Nanobody design against a Flavobacteriales thioredoxin domain-containing protein

Target, a thioredoxin domain-containing protein from Flavobacteriales bacterium: MKHLFHLSALTLSLLFTACSSNAQQPSKSAPSPAATRIDVIQFHSEHRCETCLNIEAMTKEVLNTGFAVQMKDGTFTFRLVNVEEEANEKVAEEFGAYGTALFLHVHKNGKDEKIDLTEWAFMHASDAAAFKAELTQKLRAKL

Starting nanobody (numbered sequentially, not by an antibody scheme): QVQLVESGGGLVQPGRSLRLSCAASGYTYSIILMAWYRQAPGKQRELVASILNSGSTKYADSVKGRFTISRDNGKNTVYLQMNSLKPEDTAVYYCNVVQGNYWGQGTQVTVSS

The two are predicted to dock like this:
């Protein structure tokens, strides 16, 4: 019962072919720990209103179109957090979020800052152009 | 649909105080942001104050230090304490729930010269 050894020789040939693919390509590793990192966090309850969904959609559009590079390299992240899930209890308490909220969590120069954008977001949710332009400025100011 | 009922307006002399109330009913979701707006005759409606369900507040510069917004989340009721009233505070005051863009009927505040 030693038929598995011939499969190992074929696997070794595939590994040798993979070794020839060691042509260096740039890694898309996360930024260094000293670099700025900004987590965009939207908290929500299980029942979501139309305004809450619109804020999410406009926020994602800004991140994915205006900050695509930062989204890909991990400088910006987007996180959606249901505050009614037990697994999210600690993060919801940390931000004081007991319903819909929008935060920037800025990690810069070894410090962190929580910026509550919730009132701003709700006040501007009906004007998509203004919302997107102003959110873009707020995000750029934290880089 | 959310319904908003304002109360507490009236005619007062300059320097006096009024307290406005607004009760929300008919909601099927958590009300996050409530606000007071005002509109004087011939002028555009302007934000006076807003309050989040977290208790965080914002005020127009013209009322900061004189007006206080508060809310009772258990009753979904928002209040506006208006101190040191001036003739320029004369307006119809409207309660607003930003989610769904609901407005009360308004309550008149008149500060006589």
């Amino acid at each position: 019962m030693k038929h598995l050894f011939h499969l190992s020789a074929l696997t070794l040939s595939l590994l040798f072919t993979a070794c020839s693919s060691n042509a260096q390509q740039p890694s898309k590793s996360a930024p260094s720990p000293a670099a700025t990192r900004i987590d965009v966090i939207q908290f929500h309850s299980e029942h979501r209103c139309e305004t809450c969904l619109n804020i999410e959609a406009m926020t994602k559009e800004v991140l994915n179109t205006g900050f695509a590079v930062q989204m890909k390299d991990g400088t910006f992240t987007f996180r959606l957090v249901n505050v009614e899930e037990e697994a999210n209890e600690k993060v919801a308490e940390e931000f004081g979020a007991y319903g819909t909220a929008l935060f920037l969590h800025v990690h810069k120069n070894g410090k962190d800052e929580k910026i509550d954008l919730t009132e701003w977001a709700f006040m501007h949710a009906s004007d998509a152009a203004a919302f997107k332009a102003e959110l873009t400025q707020k995000l750029r100011a934290k880089l | 649909q959310v319904q908003l009922v304002e109360s507490g307006g009236g005619l007062v002399q300059p320097g006096r105080s009024l307290r406005l109330s607004c009760a929300a009913s008919g909601y099927t979701y958590s009300i996050i942001l409530m606000a007071w707006y005002r509109q004087a005759p011939g002028k555009q409606r302007e934000l006076v104050a807003s309050i989040l369900n977290s208790g965080s507040t914002k005020y127009a510069d013209s009322v900061k230090g004189r007006f206080t917004i508060s809310r009772d989340n258990g009753k979904n009721t928002v209040y506006l304490q208006m101190n040191s009233l001036k003739p320029e505070d004369t307006a119809v005051y409207y309660c607003n729930v930003v989610q769904g863009n609901y407005w009360g009927q308004g309550t008149q505040v008149t500060v006589s010269s």

Nothing was measured at the bench; all structures and effects on binding were computed.

Round 1 changed binder Ile32 to Asn in CDR1. The isoleucine had rested against target Gly99, Thr100 and Phe122. The mutation was predicted to impair binding and was dropped. No reliable pose emerged, but a polar amide probably made a poor substitute for hydrocarbon beside the phenylalanine ring.

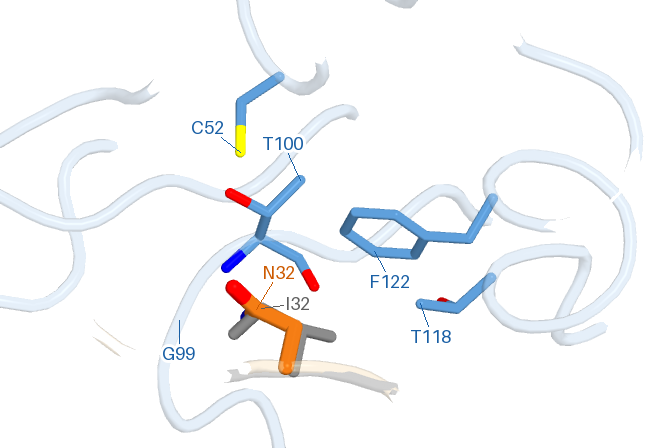
Ile32 to Asn, with the old side chain gray, the new one orange, and target residues including Gly99, Thr100 and Phe122 blue. Dashes in these pictures mark polar contacts in a single prediction; the text follows the consensus of the predictions, so the two can differ.

Round 2 tried Leu33 to Ile in CDR1, where the leucine contacted target Glu119, Phe122 and Met123. The modelled interaction got weaker, so the parent, the best design so far, stayed unchanged. Isoleucine met the same helical residues, leaving the loss unexplained by contacts, though its earlier branch point may have fitted less well.

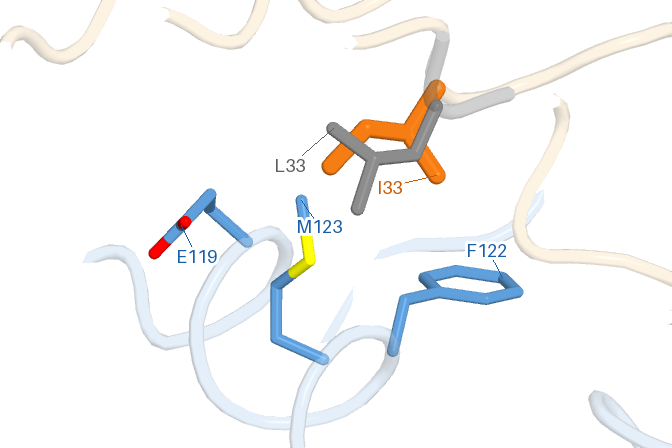
Leu33 to Ile beside target Glu119, Phe122 and Met123.

In round 3, the mutation was Asn53 to Asp in CDR2, at a position that only grazed target Gly99. It was expected to enhance affinity, and the variant became the parent. Aspartate made the same marginal contact, so the contacts did not explain the gain.

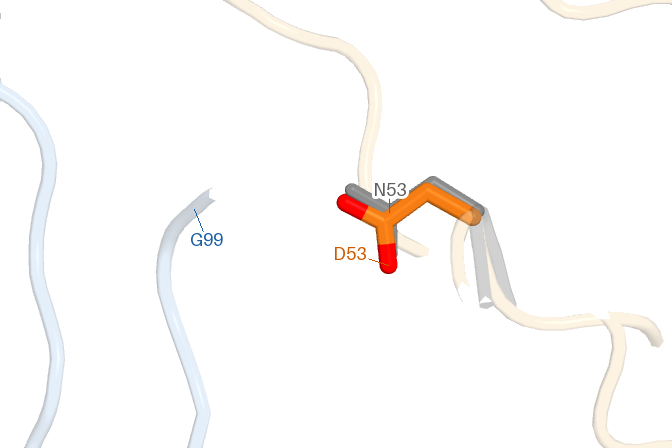
Asn53 to Asp near target Gly99.

Round 4 changed Thr28 to Gln in CDR1. The threonine's backbone had hydrogen-bonded to target His47. Predicted binding was essentially unchanged, and Thr28 stayed. Glutamine only brushed His47, which suggested that the hydrogen bond contributed little.

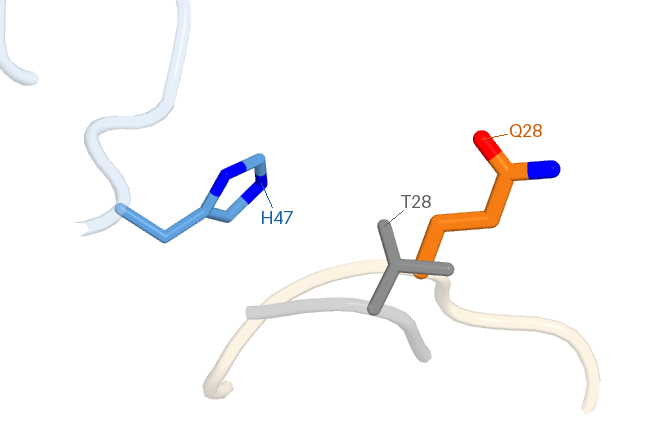
Thr28 to Gln near target His47.

Round 5 introduced Ser30 to Arg in CDR1, where the serine had no consistent contact with the target. This was predicted to boost binding greatly and was carried forward. Arginine lay against target Tyr98, its long side chain apparently reaching a loop surface that serine could not. Both its methylenes and its flat, cationic tip are chemically suited to an aromatic neighbour.

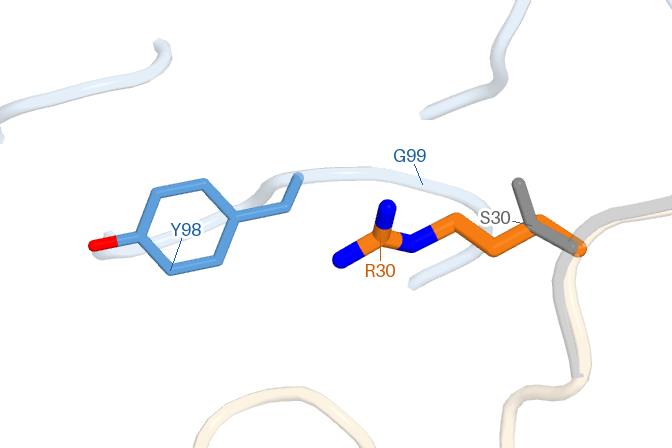
Ser30 to Arg with target Tyr98 and Gly99.

Round 6 took binder Val98 to Met in CDR3. In the parent, this valine sat against target Phe122. The modelled interaction got much weaker, and valine was retained. Methionine touched both Phe122 and Met123, and binder Tyr29 gained contact with target His47, but binder Leu33 lost its contact with Phe122. The longer side chain may have disturbed the neighbouring packing, costing more than the added contacts returned.

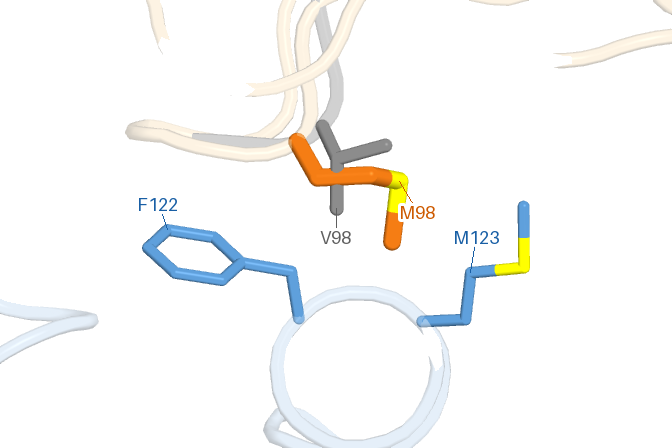
Val98 to Met beside target Phe122 and Met123.

Round 7 changed binder Arg30 to Pro, replacing the residue that leaned on target Tyr98. Affinity was expected to be sharply reduced, so the parent stood. Proline lost Tyr98 and only skimmed target Ser45 and His47. It probably lacked the necessary reach, and its ring may also have constrained CDR1.

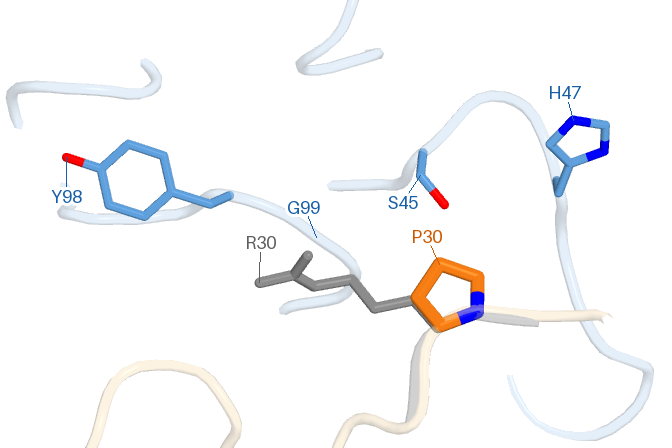
Arg30 to Pro with target Ser45, His47, Tyr98 and Gly99.

Round 8 tried Arg30 to Ile at the same contact with target Tyr98. The mutation was predicted to diminish binding greatly and was discarded. Isoleucine made only a glancing contact with target Ser45, while binder Ile32 came away from target Gly99 and binder Leu52 from target Glu119. Hydrophobicity alone seemed unable to replace arginine.

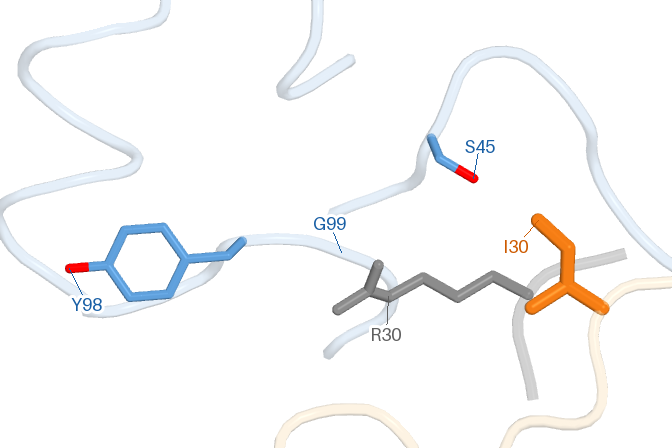
Arg30 to Ile with target Ser45, Tyr98 and Gly99.

Round 9 changed binder Leu33 to Phe, at the position facing target Glu119, Phe122 and Met123. The modelled interaction became far weaker, and Leu33 stayed. The variant could not be placed with confidence; a rigid aromatic ring was plausibly too bulky against this helix.

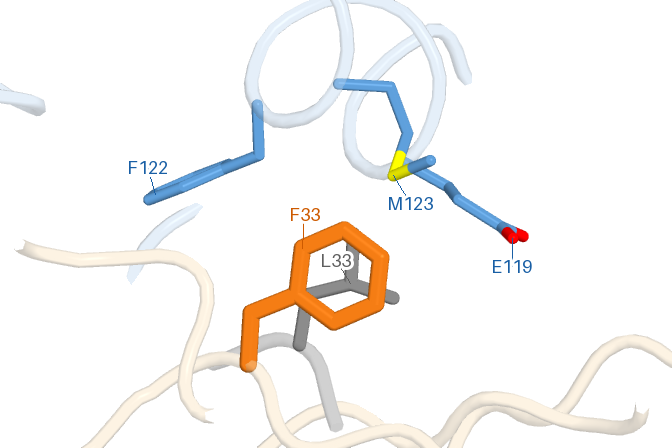
Leu33 to Phe beside target Glu119, Phe122 and Met123.

In round 10, the mutation was Lys58 to Arg in CDR2. The lysine had formed a salt bridge with target Glu119. The change was predicted to improve binding and joined Asp53 and Arg30 in the parent. Arginine kept the salt bridge and also packed against the glutamate, so its broader guanidinium group probably offered a closer fit with the same charge.

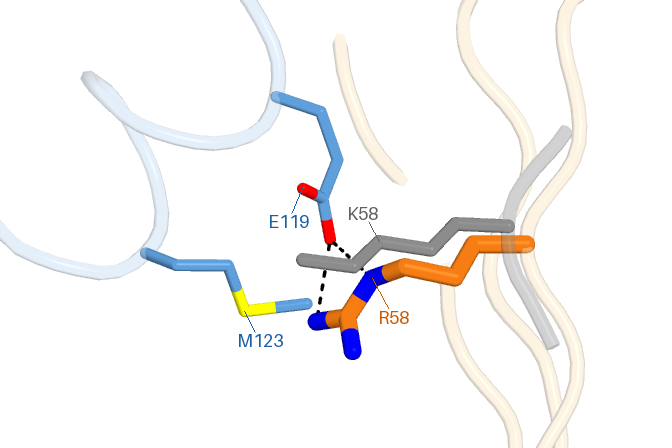
Lys58 to Arg with target Glu119 and Met123.

Round 11 changed binder Arg58 to Leu, at that salt bridge with target Glu119. This was expected to reduce affinity substantially and was not kept. Leucine scarcely reached Glu119, although the backbone of binder Thr28 gained a hydrogen bond to target His47. Loss of the charge pair, which both lysine and arginine supplied, was the likely cause.

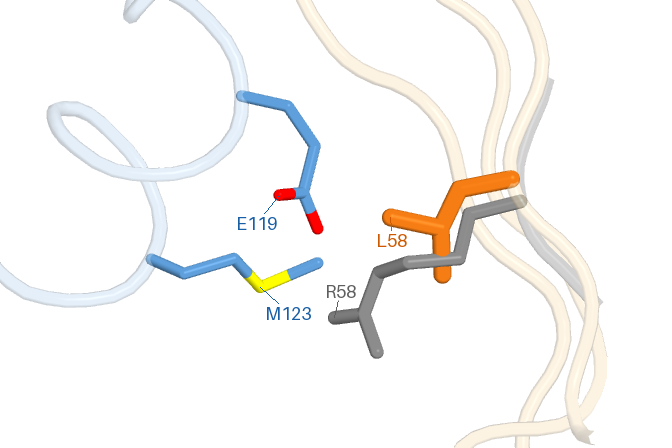
Arg58 to Leu with target Glu119 and Met123.

Round 12 tried binder Arg30 to His. In the current parent, the arginine lay against target Tyr98 and hydrogen-bonded to its backbone. The mutation was predicted to diminish binding, and arginine remained. Histidine touched target Tyr98 and Gly99 only lightly. Though flat and able to donate hydrogen bonds, it was probably too short to reproduce either interaction.

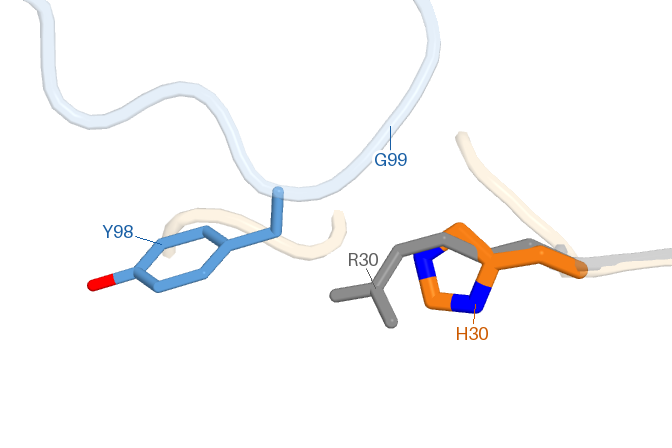
Arg30 to His with target Tyr98 and Gly99.

Round 13 took binder Leu52 to Thr in CDR2, where the leucine rested on target Thr118 and Glu119. The modelled interaction got much weaker, leaving the parent in place. With no dependable pose, the reason was uncertain, but the smaller, more polar threonine may have covered this part of the helix poorly.

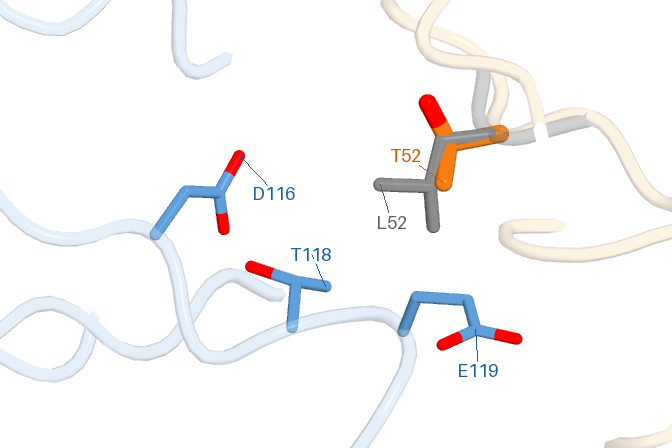
Leu52 to Thr, laid onto the parent's pose, with target Asp116, Thr118 and Glu119.

Round 14 changed binder Leu33 to Met, again opposite target Glu119, Phe122 and Met123. It was predicted to impair binding severely and was set aside. No trustworthy pose was obtained. Since isoleucine, phenylalanine and methionine had all fallen short despite being hydrophobic, the site appeared to select for leucine's particular shape.

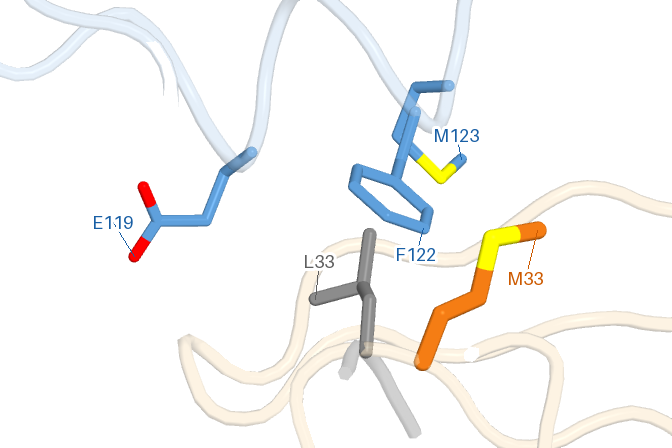
Leu33 to Met beside target Glu119, Phe122 and Met123.

Round 15 introduced binder Ile32 to Lys, where the isoleucine met target Gly99, Thr100 and Phe122. The mutation was expected to reduce affinity greatly, and Ile32 was kept. The variant's placement was uncertain. Together with the asparagine result, this suggested that polar groups were costly to bury here, and a charge especially so.

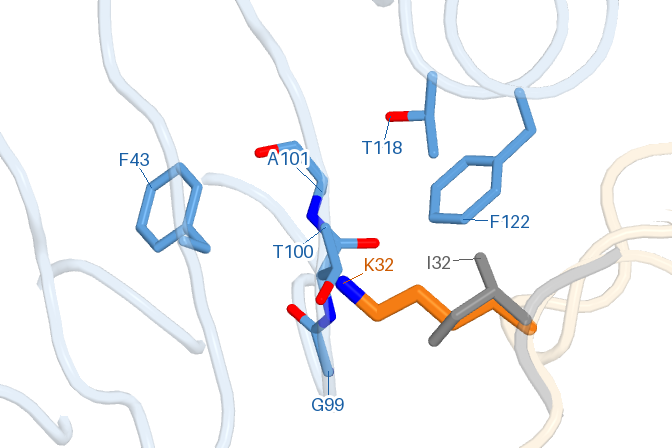
Ile32 to Lys, laid onto the parent's pose, with target residues including Phe43, Gly99, Thr100 and Phe122.

Round 16 changed Tyr29 to Gly in CDR1. The tyrosine had stretched across target His47, Arg48 and Cys49. The modelled interaction became much weaker, and the mutation was dropped. Glycine held no lasting contact, binder Ile32 lost target Gly99, and binder Gln99 lost target Cys49. Removing the ring probably cost direct packing and loosened the surrounding loop as well.

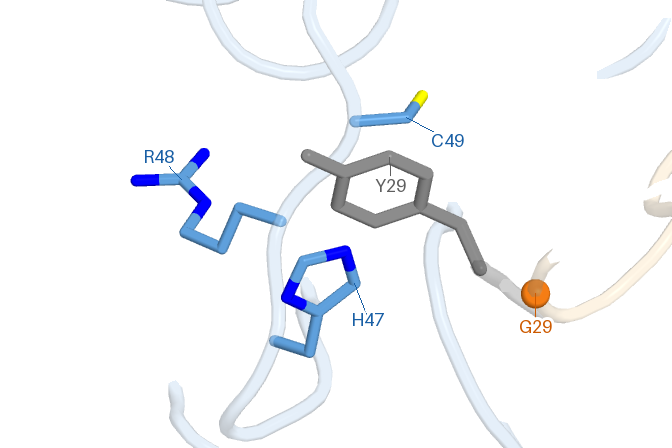
Tyr29 to Gly with target His47, Arg48 and Cys49.

The best design was the parent established in round 10, carrying Ser30 to Arg, Asn53 to Asp and Lys58 to Arg. Its predicted binding was far stronger than that of the starting nanobody, and its interface was modelled with confidence.

Final nanobody: QVQLVESGGGLVQPGRSLRLSCAASGYTYRIILMAWYRQAPGKQRELVASILDSGSTRYADSVKGRFTISRDNGKNTVYLQMNSLKPEDTAVYYCNVVQGNYWGQGTQVTVSS

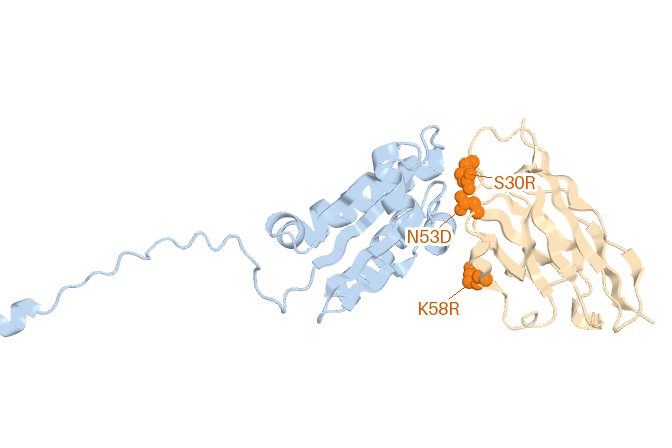
The final complex, with the target pale blue, the binder pale orange, and the mutated side chains Arg30, Asp53 and Arg58 as orange spheres.

Overall, the predictions favored closely fitted aliphatic side chains against the target helix bearing Thr118, Glu119, Phe122 and Met123. Binder Ile32, Leu33, Leu52 and Val98 filled that role. They also favored a positive charge at binder position 58 to pair with target Glu119, with arginine ahead of lysine. Binder Leu47 on target Met123, Ser50 hydrogen-bonded to target Glu119, and Gln99 on target Cys49 and Phe122 completed this surface, but were never varied.

Against the target loops, the predictions favored a large side chain such as tyrosine at binder position 29, spanning target His47 through Cys49, and arginine at position 30 to reach target Tyr98 and its backbone. Aspartate was preferred to asparagine at binder position 53, for no evident structural reason. The binder changes to avoid, on these predictions, were polar or charged residues at 32, reshaping the leucine at 33, a small polar residue at 52, a longer side chain at 98, shorter ones at 29 or 30, and loss of the positive charge at 58.